The target is a RadC-like JAB domain-containing protein from unclassified Candidatus Epulonipiscium, possibly a single domain of it.

Target sequence: MEKKIVMALNSADKKIFFEPQFDDMPSGLKEELKAGIIKLTDQVKGIIVVSFNENGNLIIEHQDAFPDEINVDYVINEFLNSKTQLLKSLKIWYLIYKTKEGKLAREALLKPNRPVR

Starting antibody Fv, numbered sequentially along each chain: VH: DVQLQESGPSLVKPSQTLSLTCSVTGDSVTKRGWSWIRKFPGNRLEYMGFVSKLGRTYYNPSLKSRISITRDTSKNQYYLDLNSVTTEDTATYYCANRRFDYWGQGTLVTVSA VL: DIVLTQSPATLSVTPGNSVSLSCRASQSVGRGLHWYQQKSHESPRLLIKYANQLQSGIPSRFSGSGSGTDFTLSINSVETEDFGMYFCQQIVGRLPTFGGGTKLEIK

The two are predicted to dock like this:
């Protein structure tokens, strides 16, 4: 339905807000994501917001246009292309643990009367 | 679903200001960046400029003293003003979002005496 | 400004055949190049973003390749609805610039 914010970063003071509902993200994925977004601030100044869309794809947004020589959307796209394995892992985790469909599937696997095939 | 629609005069006299409106539906004008693009006779496309989510503007240097892009959040619209037009400004004008995946249908503006 | 040169200016093709359209940049744009289709009396339609990413809703017969200065839009098995203008656009410089276009027409 709508995007769920994962983190926000202000490049001026390097402060990261990480959304508490995602604190259960596996620590390896969380730290790789944080490190990558911090590096992104070398090329993208301002406020960066990272979200999951409803399909588990990561969306990176900037609050303003990049000055003069580089379009912010291009820089973000190149970052995402360099992180394809991280994005796949995050998507799988999100779909399993953060969606209604994932919750229903996990609950169905735990039912005692589930048919044996 | 985001939709864009251009409106404004189809005929403008030389030396006047060309003023166009882009009406945005399906999202708030403050949630995205918005662009103006024009297509001249002969199929040449020119990016004119945009307004960001925070209201900052970037203009094509070839237009910089003549162009203004503004927005009105209460009407959910953004605008193009192009000053001191000549016949060389005759073109089809498009509004589009910053990522170019939503476009208006375009409006032809003829500059003629 | 980054100049994009499209070739050929006009490309005639029989439906069912495949074609490739070229876009060359005056300096490297990395993968920051988009492709558009524009049919008569319509607005531009984004086909390919960032050199090779197919836009949602675009048929898979369209594909893009290249990086740096040389880019190609490929149409596998051209259909009658594919005739029209095709433009490339770079989004790496200060402001986007467009190529001069290639007209795809029936042979």
């Amino acid at each position: 339905m709508e995007k769920k914010i994962v983190m926000a970063l202000n490049s001026a003071d390097k402060k990261i807000f990480f959304e508490p509902q995602f604190d259960d993200m596996p620590s390896g994925l969380k730290e790789e994501l944080k490190a990558g977004i911090i590096k992104l601030t070398d090329q993208v100044k301002g406020i960066i917001v990272v979200s999951f869309n409803e399909n588990g794809n990561l969306i990176i947004e900037h609050q303003d246009a990049f000055p003069d020589e580089i379009n912010v959307d291009y820089v973000i796209n190149e970052f995402l292309n360099s992180k394809t394995q991280l994005l796949k892992s995050l998507k799988i985790w999100y779909l399993i643990y953060k969606t209604k469909e994932g919750k229903l599937a996990r609950e169905a696997l735990l039912k005692p009367n589930r048919p044996v095939r | 679903d985001v939709q864009l629609q251009e409106s404004g005069p189809s005929l403008v006299k030389p030396s006047q200001t060309l003023s166009l409106t882009c009406s945005v539906t399906g999202d708030s004008v403050t949630k995205r960046g918005w662009s103006w693009i024009r297509k001249f006779p002969g199929n040449r496309l020119e990016y004119m400029g945009f307004v960001s989510k925070l209201g900052r503007t970037y203009y094509n240097p070839s237009l910089k003293s003549r162009i203004s892009i503004t927005r009105d959040t209460s009407k959910n619209q953004y605008y193009l003003d192009l000053n001191s037009v000549t016949t060389e400004d005759t073109a089809t004008y498009y509004c589009a979002n910053r990522r170019f995946d939503y476009w208006g249908q375009g409006t032809l503006v003829t500059v003629s005496a | 400004d980054i100049v994009l040169t499209q070739s050929p200016a006009t490309l005639s093709v029989t439906p069912g055949n495949s074609v490739s359209l070229s876009c060359r940049a005056s300096q490297s744009v990395g993968r920051g190049l988009h492709w558009y289709q524009q049919k008569s009396h319509e607005s531009p339609r984004l086909l390919i973003k960032y050199a090779n990413q197919l836009q949602s809703g675009i048929p898979s017969r369209f594909s893009g390749s290249g990086s740096g200065t040389d880019f190609t839009l490929s149409i596998n098995s051209v259909e009658t609805e594919d005739f029209g203008m095709y433009f490339c656009q770079q989004i790496v410089g200060r402001l986007p610039t467009f190529g001069g276009g290639t007209k795809l027409e029936i042979k």

Every structure and binding outcome here was computed, and none was measured.

## Variant 1

The first variant put valine in place of L:Ile91 and lysine in place of L:Gly93, both in CDR-L3 (H: and L: mark the heavy and light chains; target residues have no prefix). The isoleucine had rested against Asn71 and Tyr74, while the glycine grazed Glu69 and Asn71.

The pair was expected to leave affinity about the same. The binder shifted, both new residues made only glancing contacts, and H:Arg98 reached Ile70 as L:Tyr50 lost a hydrogen bond to the Asp73 backbone. Gains and losses perhaps cancelled, and the starting design remained the running best.

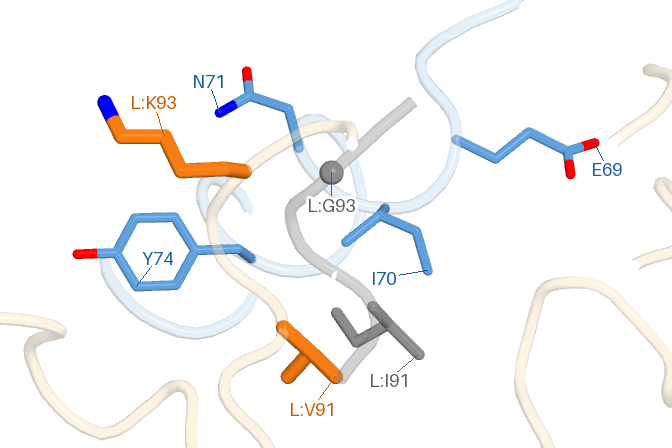
Valine in place of L:Ile91 and lysine in place of L:Gly93 near Glu69, Ile70, Asn71 and Tyr74, with old side chains gray, new ones orange and target residues blue. Only one of the repeated predictions is pictured each time, with dashes for its possible hydrogen bonds; the description keeps to bonds found in a majority of the models.

## Variant 2

The same two mutations were joined by alanine in place of H:Gly33, a CDR-H1 residue with no stable target contact.

This trio likely favored complex formation and became the running best. The backbones of L:Val91 and L:Arg31 now hydrogen-bonded to Asn71 and Tyr74, respectively. Only the alanine distinguished this variant from the previous one, yet it made no lasting contact, so it may have worked by shaping the binder's loops.

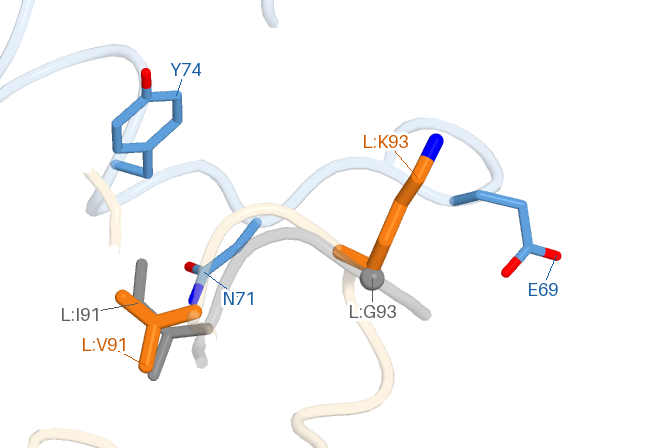
Valine in place of L:Ile91 and lysine in place of L:Gly93, with Glu69, Asn71 and Tyr74.

## Variant 3

Arginine went in place of H:Gly55 in CDR-H2, and glutamate in place of L:Gly32 in CDR-L1. The glycines had brushed Asp64 and Tyr74, respectively.

The modeling suggested that these mutations greatly loosened binding, and they were dropped. No reliable pose emerged. Glycine fits tight spaces and unusual backbone angles, so either large, charged replacement might have disrupted a loop.

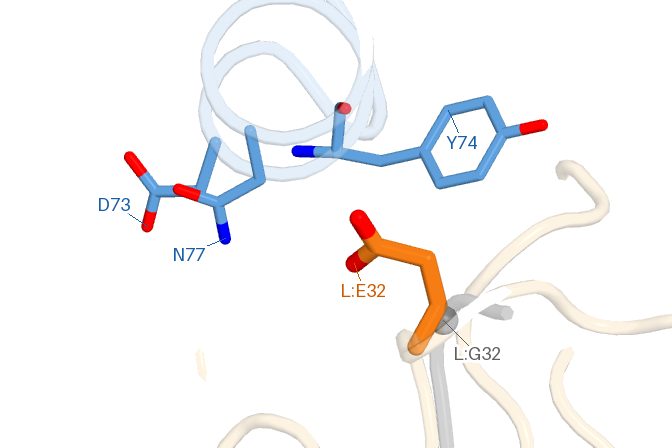
Glutamate in place of L:Gly32, with Asp73, Tyr74 and Asn77.

## Variant 4

This variant had asparagine in place of H:Ser52 and serine in place of both L:Arg31 and L:Arg94. H:Ser52 had hydrogen-bonded to Asp64, while the arginines formed salt bridges with Glu78 and Glu69, respectively.

In the prediction, the set appeared to compromise binding and was not kept. L:Ser31 hydrogen-bonded to Asn77, Glu78 and Asn81, and L:Ser94 to Asp68, but the binder moved and H:Asn52 only skimmed Phe66 and Pro67. The new bonds may not have repaid the loss of those salt bridges and of the backbone bonds from L:Val91 and L:Val92 to Asn71.

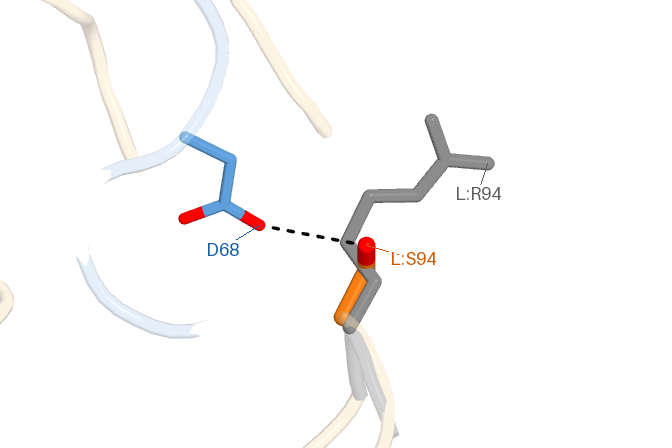
Serine in place of L:Arg94 near Asp68, with the old binder laid onto the new pose.

## Variant 5

The binder received alanine in place of H:Gly55, lysine in place of H:Arg56 and asparagine in place of L:Tyr50. The glycine had lain near Asp64, the arginine against Asp64 and Phe66, and the CDR-L2 tyrosine against Tyr74 and Asn77.

Its predicted grip was much loosened, and the running best stood. No dependable complex was found. Losing a broad ring against the target's helix was one plausible cause, and a second replacement of H:Gly55 was another.

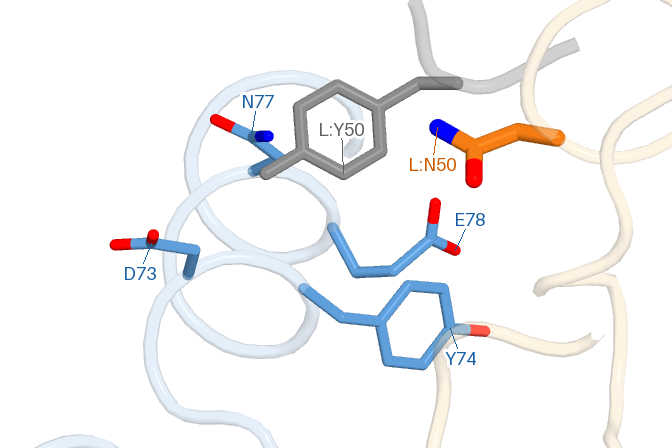
Asparagine in place of L:Tyr50, with Asp73, Tyr74, Asn77 and Glu78.

## Variant 6

Asparagine in place of H:Ser52 and serine in place of L:Arg94 returned, now with aspartate in place of H:Arg32. H:Ser52 had bonded to Asp64, L:Arg94 had engaged Asp68 and Glu69, and H:Arg32 had no regular partner.

Predicted binding improved, making this the running best. H:Asn52 hydrogen-bonded to the Asp64 backbone, and L:Ser94 to the backbone from Asp68 to Ile70. H:Phe50 also met Pro67, while H:Leu54 and H:Arg56 engaged Ala65. Short polar side chains seemed to suit this loop's exposed backbone. The contrast with variant 4 could have come from keeping L:Arg31, adding H:Asp32, or both.

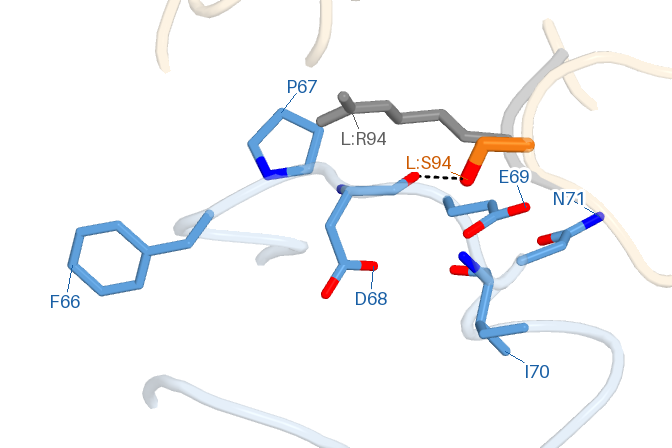
Serine in place of L:Arg94 beside the target stretch from Phe66 to Asn71.

## Variant 7

Next came histidine in place of H:Tyr58, leucine in place of L:Tyr50 and glycine in place of L:Lys93. The heavy-chain tyrosine had covered Pro67 and Asp68, the light-chain tyrosine had touched Asn77, and the lysine had paired with Glu69.

These mutations were expected to lower affinity sharply and were discarded. The binder had no trustworthy placement. Two large rings and a charge pair had gone together, so their separate costs were unknown.

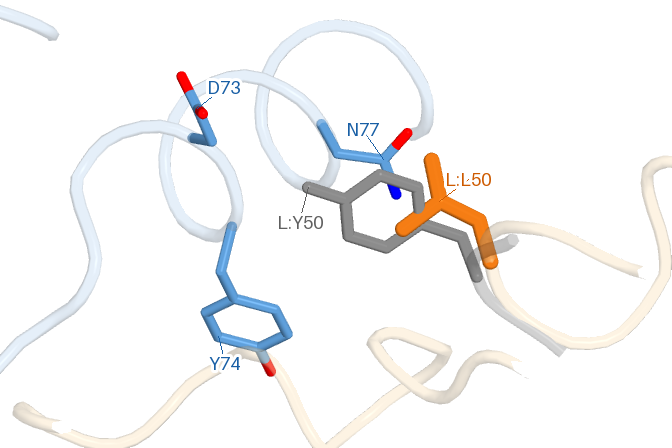
Leucine in place of L:Tyr50 near Asp73, Tyr74 and Asn77, with the variant laid onto the earlier design's pose.

## Variant 8

This variant carried phenylalanine in place of H:Lys53, methionine in place of H:Thr57 and alanine in place of L:Val91. The first two residues had only grazed His62 and Pro67, respectively, while the valine's backbone bonded to Asn71.

The combination likely left complex formation about unaffected and was not adopted. H:Phe53 settled against Gln63 and Ala65, H:Met57 made no stable contact, and L:Ala91 kept the bond to Asn71. A backbone bond can survive a side-chain change, which may explain that tolerance.

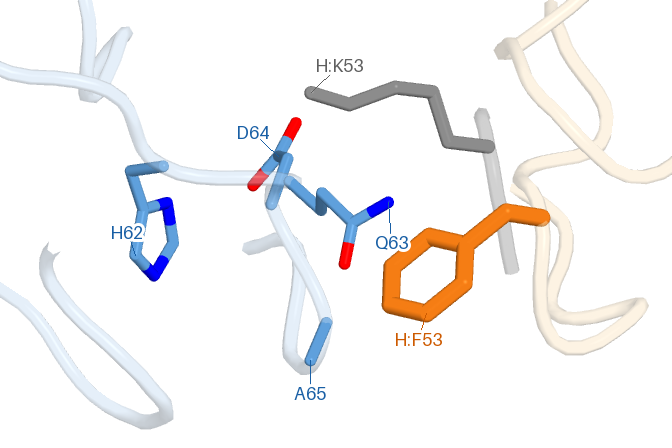
Phenylalanine in place of H:Lys53, with His62, Gln63, Asp64 and Ala65.

## Variant 9

The mutations were isoleucine in place of H:Phe50, threonine in place of H:Tyr58 and glutamate in place of L:Gly32. Both rings had pressed on Pro67, the tyrosine also on Asp68, and the glycine had brushed Tyr74.

The modeling suggested far looser binding than for the running best, which was retained. No credible pose formed. Aromatic faces pack well on proline, and losing both may have mattered, although L:Glu32 had also featured in variant 3.

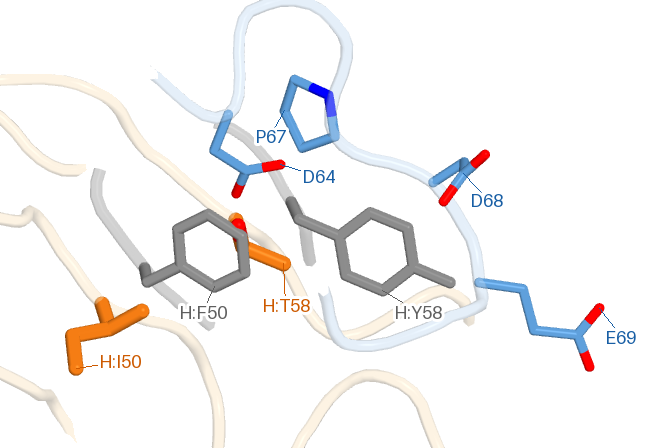
Threonine in place of H:Tyr58 and isoleucine in place of H:Phe50 near Asp64, Pro67, Asp68 and Glu69, with the variant laid onto the earlier design's pose.

## Variant 10

Leucine went in place of H:Arg98 in CDR-H3, and phenylalanine in place of both L:Tyr50 and L:Val92. The arginine had formed a salt bridge with Asp64, the tyrosine had touched Asn77, and the valine had contacted Asn71 and Tyr74.

By computation, the changes appeared to weaken binding, and none was kept. Both phenylalanines packed against Tyr74, and H:Leu98 against Glu69 and Ile70. However, the binder shifted, and H:Arg56 and H:Tyr58 left Pro67. The added hydrophobic contact apparently could not make up for this and the lost salt bridge.

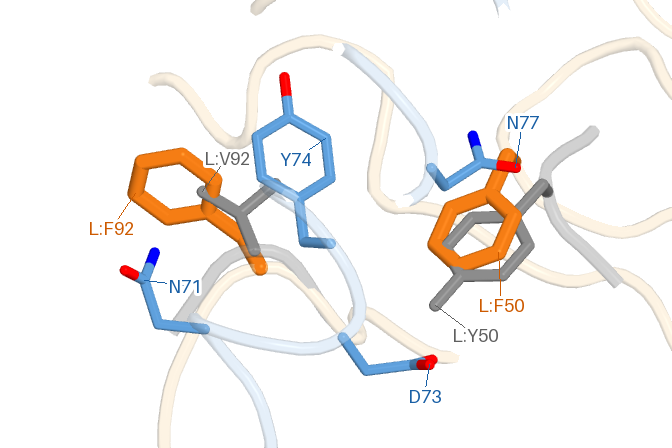
Phenylalanine in place of L:Val92 and L:Tyr50, with Asn71, Asp73, Tyr74 and Asn77.

## Variant 11

The binder was given serine in place of H:Asn52, asparagine in place of H:Tyr58 and threonine in place of L:Gly32. The old residues had met the Asp64 backbone, Pro67 and Asp68, and the edge of Tyr74, respectively.

Its modeled hold was greatly weakened, so the running best stayed. No pose could be trusted. Serine had been tolerated at H:52 in earlier designs, making the lost ring or the lost glycine the likelier cause.

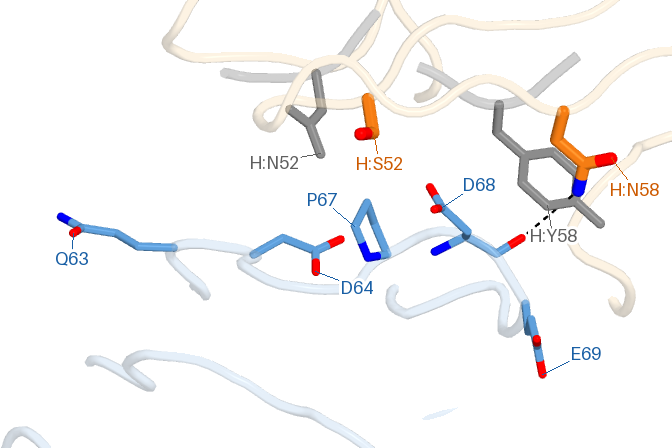
Asparagine in place of H:Tyr58 and serine in place of H:Asn52, with Gln63, Asp64, Pro67, Asp68 and Glu69.

## Variant 12

This variant placed asparagine in place of H:Arg99, glutamate in place of H:Asp101 and arginine in place of L:Ser94. H:Arg99 had formed a salt bridge with Asp73, H:Asp101 had no stable contact, and the serine had bonded along the backbone from Asp68 to Ile70.

Predicted binding suffered, and the variant was set aside. H:Asn99 scarcely reached Asp73. L:Arg94 regained its salt bridge with Glu69 but lacked the Ile70 bond, and CDR-H2 lost contacts with Ala65 and Pro67. The longer side chain may have unsettled the loop's fit, though the missing Asp73 bridge could equally have been responsible.

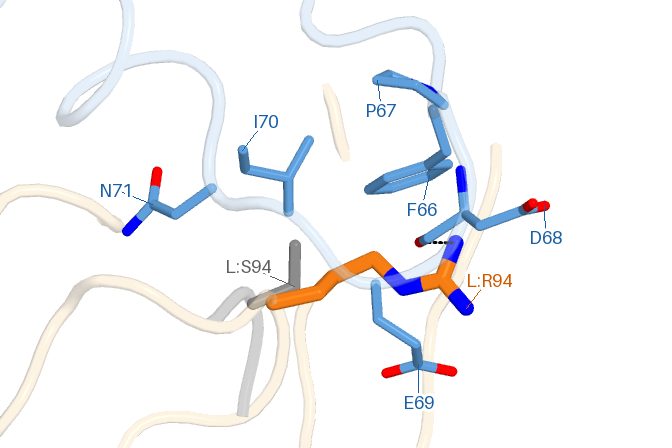
Arginine in place of L:Ser94 beside the target stretch from Phe66 to Asn71.

## Variant 13

Isoleucine went in place of both L:Leu33 in CDR-L1 and L:Leu95 in CDR-L3. Neither leucine had consistently touched the target.

The pair was expected to raise affinity and became the running best. The isoleucines made no stable contact either, but the L:Val29 backbone gained a hydrogen bond to Tyr74, and L:Arg31 gained one to Asn81. Branching closer to the backbone may have adjusted the light-chain loops, with neither mutation tested alone.

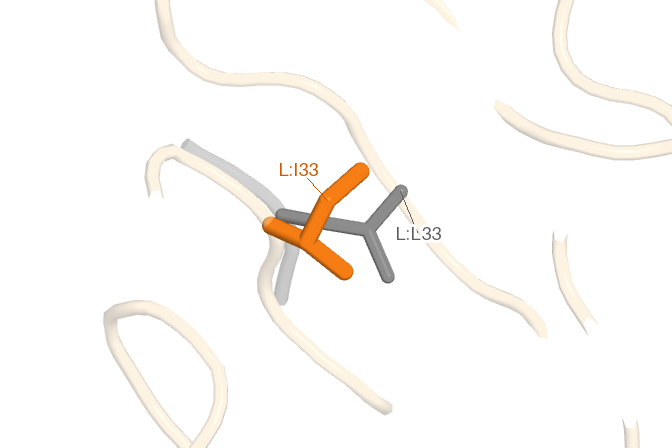
Isoleucine in place of L:Leu33, with no target residue close enough to be drawn.

## Variant 14

Asparagine went in place of both H:Arg56 and L:Arg31, and glutamine in place of L:Tyr50. H:Arg56 had engaged Ala65 and Pro67, L:Arg31 had bonded to Glu78 and Asn81, and the tyrosine had spanned Asp73, Tyr74 and Asn77.

The set likely disfavored complex formation strongly and was rejected. No reliable arrangement was obtained. Amides can hydrogen-bond, but probably lacked the reach and surface of the residues they replaced, and the binder lost two positive charges facing an acidic site.

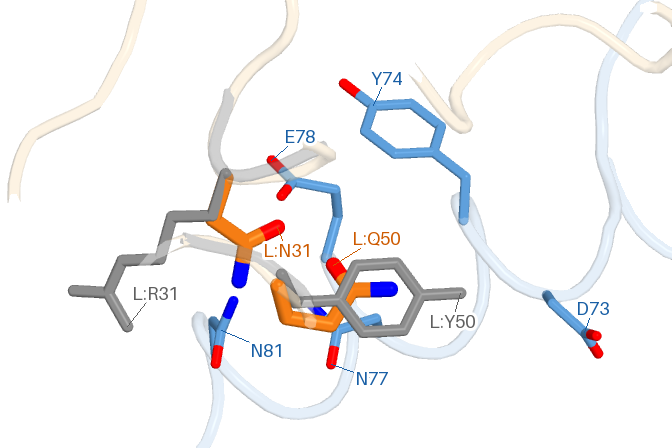
Glutamine in place of L:Tyr50 and asparagine in place of L:Arg31 near Asp73, Tyr74, Asn77, Glu78 and Asn81, with the variant laid onto the earlier design's pose.

## Variant 15

This variant had aspartate in place of H:Phe50 and alanine in place of L:Val29. The ring had rested on Pro67, and the valine's backbone had bonded to Tyr74.

The modeled complex suggested looser binding, so the running best was unchanged. H:Asp50 found no stable partner, L:Ala29 merely brushed Tyr74, and H:Arg56 and H:Tyr58 lost contacts along the target loop. A carboxylate was probably a poor substitute for a ring beside proline and several acidic residues.

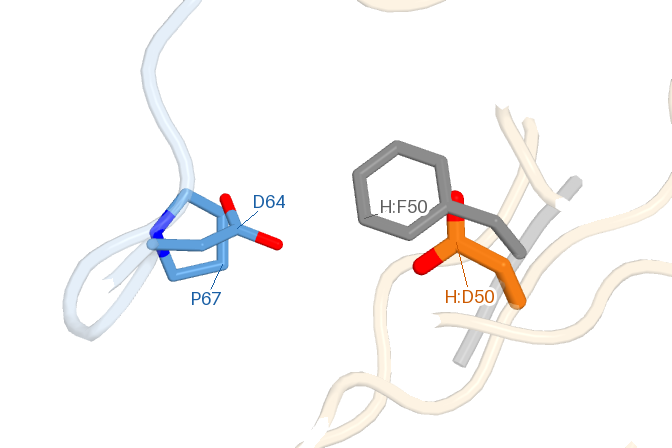
Aspartate in place of H:Phe50, with Asp64 and Pro67.

## Variant 16

The mutations were phenylalanine in place of H:Tyr58 and arginine in place of L:Gly32. The tyrosine had covered Pro67 to Glu69 and hydrogen-bonded to the Glu69 backbone, while the glycine grazed Tyr74 and Glu78.

In the prediction, the pair appeared to compromise binding severely and was dropped. No convincing pose remained. The missing hydroxyl may have mattered, but acidic, neutral and basic replacements of L:Gly32 had now all accompanied large losses, hinting at a lack of room there.

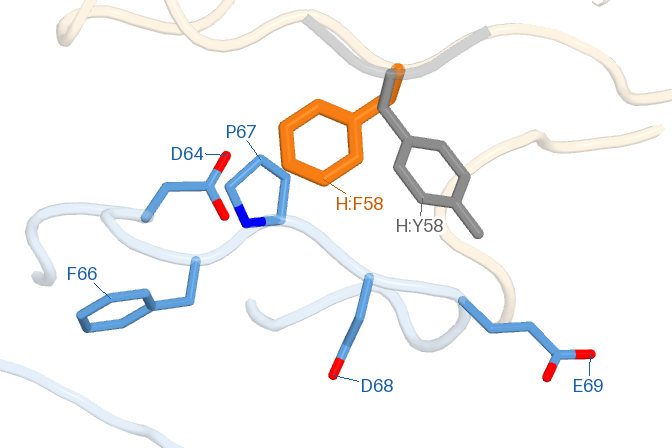
Phenylalanine in place of H:Tyr58 near Asp64, Phe66, Pro67, Asp68 and Glu69, with the variant laid onto the earlier design's pose.

## Variant 17

The binder took arginine in place of L:Val92 and threonine in place of L:Lys93. The valine had packed against Tyr74 and shared a backbone hydrogen bond with Asn71, and the lysine had formed a salt bridge with Glu69.

Its computed grip was far weaker, and neither mutation was kept. L:Arg92 still touched Tyr74 but lost the Asn71 bond, and L:Thr93 only skimmed Ile70. The binder shifted, giving up CDR-H2 contacts with Asp64, Ala65 and Pro67. Moving the positive charge by one position apparently did not preserve the CDR-L3 fit.

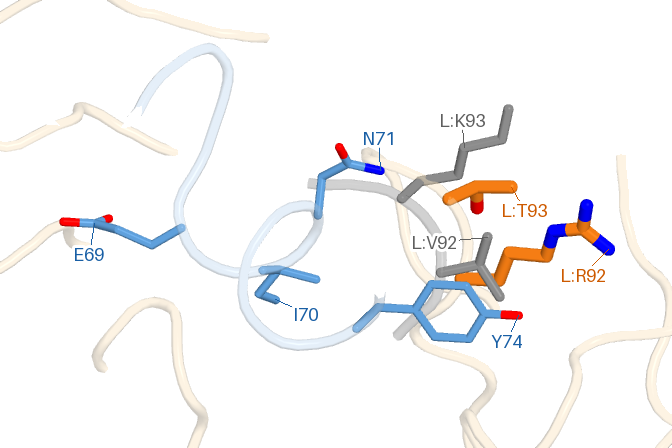
Arginine in place of L:Val92 and threonine in place of L:Lys93, with Glu69, Ile70, Asn71 and Tyr74.

## Variant 18

Methionine went in place of both H:Thr57 and L:Val92, and leucine in place of L:Val29. The threonine had grazed Pro67, L:Val92 had contacted Asn71 and Tyr74, and the L:Val29 backbone had bonded to Tyr74.

Predicted binding declined, and the running best held. The new light-chain residues kept similar contacts, but the binder shifted, and H:Asn52 and H:Arg56 lost their bonds to the target backbone. H:Met57 had appeared in the neutral variant 8, whereas every larger residue at L:92 had accompanied a shift, suggesting that bulk there displaced the binder.

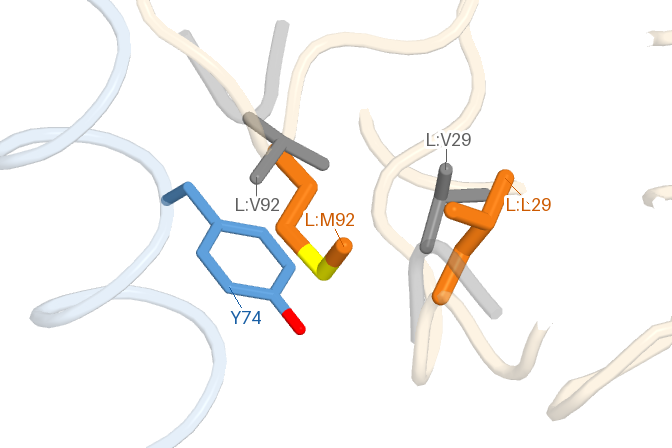
Methionine in place of L:Val92 and leucine in place of L:Val29, with Tyr74.

## The overall best and what the target wants

The overall best was variant 13, which also carried the mutations of variants 2 and 6. It was predicted to bind far better than the starting design, with a confidently modeled interface.

Final sequence: VH: DVQLQESGPSLVKPSQTLSLTCSVTGDSVTKDAWSWIRKFPGNRLEYMGFVNKLGRTYYNPSLKSRISITRDTSKNQYYLDLNSVTTEDTATYYCANRRFDYWGQGTLVTVSA VL: DIVLTQSPATLSVTPGNSVSLSCRASQSVGRGIHWYQQKSHESPRLLIKYANQLQSGIPSRFSGSGSGTDFTLSINSVETEDFGMYFCQQVVKSIPTFGGGTKLEIK

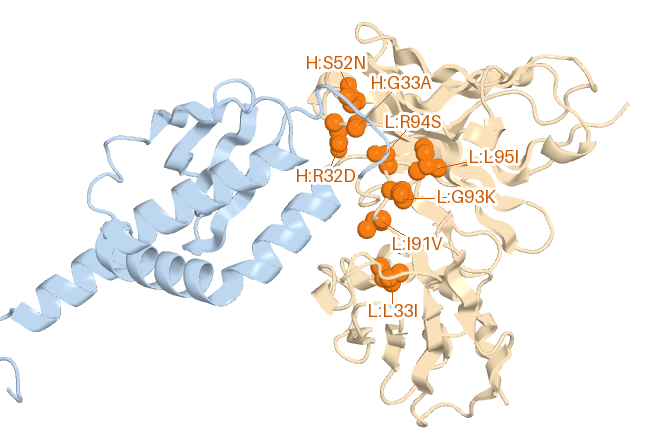
The whole final complex, with the target pale blue, the binder pale orange and side chains that differ from the start shown as orange spheres.

Along the target loop from Asp64 to Asn71, the predictions favored aromatic rings at H:50 and H:58 against Pro67, and hydrogen bonds to the target backbone from H:Asn52, H:Arg56, H:Tyr58 and L:Ser94. They favored positive side chains at H:98, L:93 and H:99, paired with Asp64, Glu69 and Asp73, respectively.

At the helix from Asp73 to Asn81, they favored tyrosine at L:50, the polar contacts of L:Arg31 and L:Gln53, and compact valines at L:29 and L:92. Small residues sufficed at L:91, whose backbone bonded to Asn71. Modest changes behind the contact surface, at H:33, L:33 and L:95, also accompanied predicted gains.

The predictions argued against replacing L:Gly32 or H:Gly55, enlarging L:Val92, removing the rings or salt bridges, and putting an acid at H:50. Because mutations came in groups, these preferences were inferred from combinations and recurring patterns.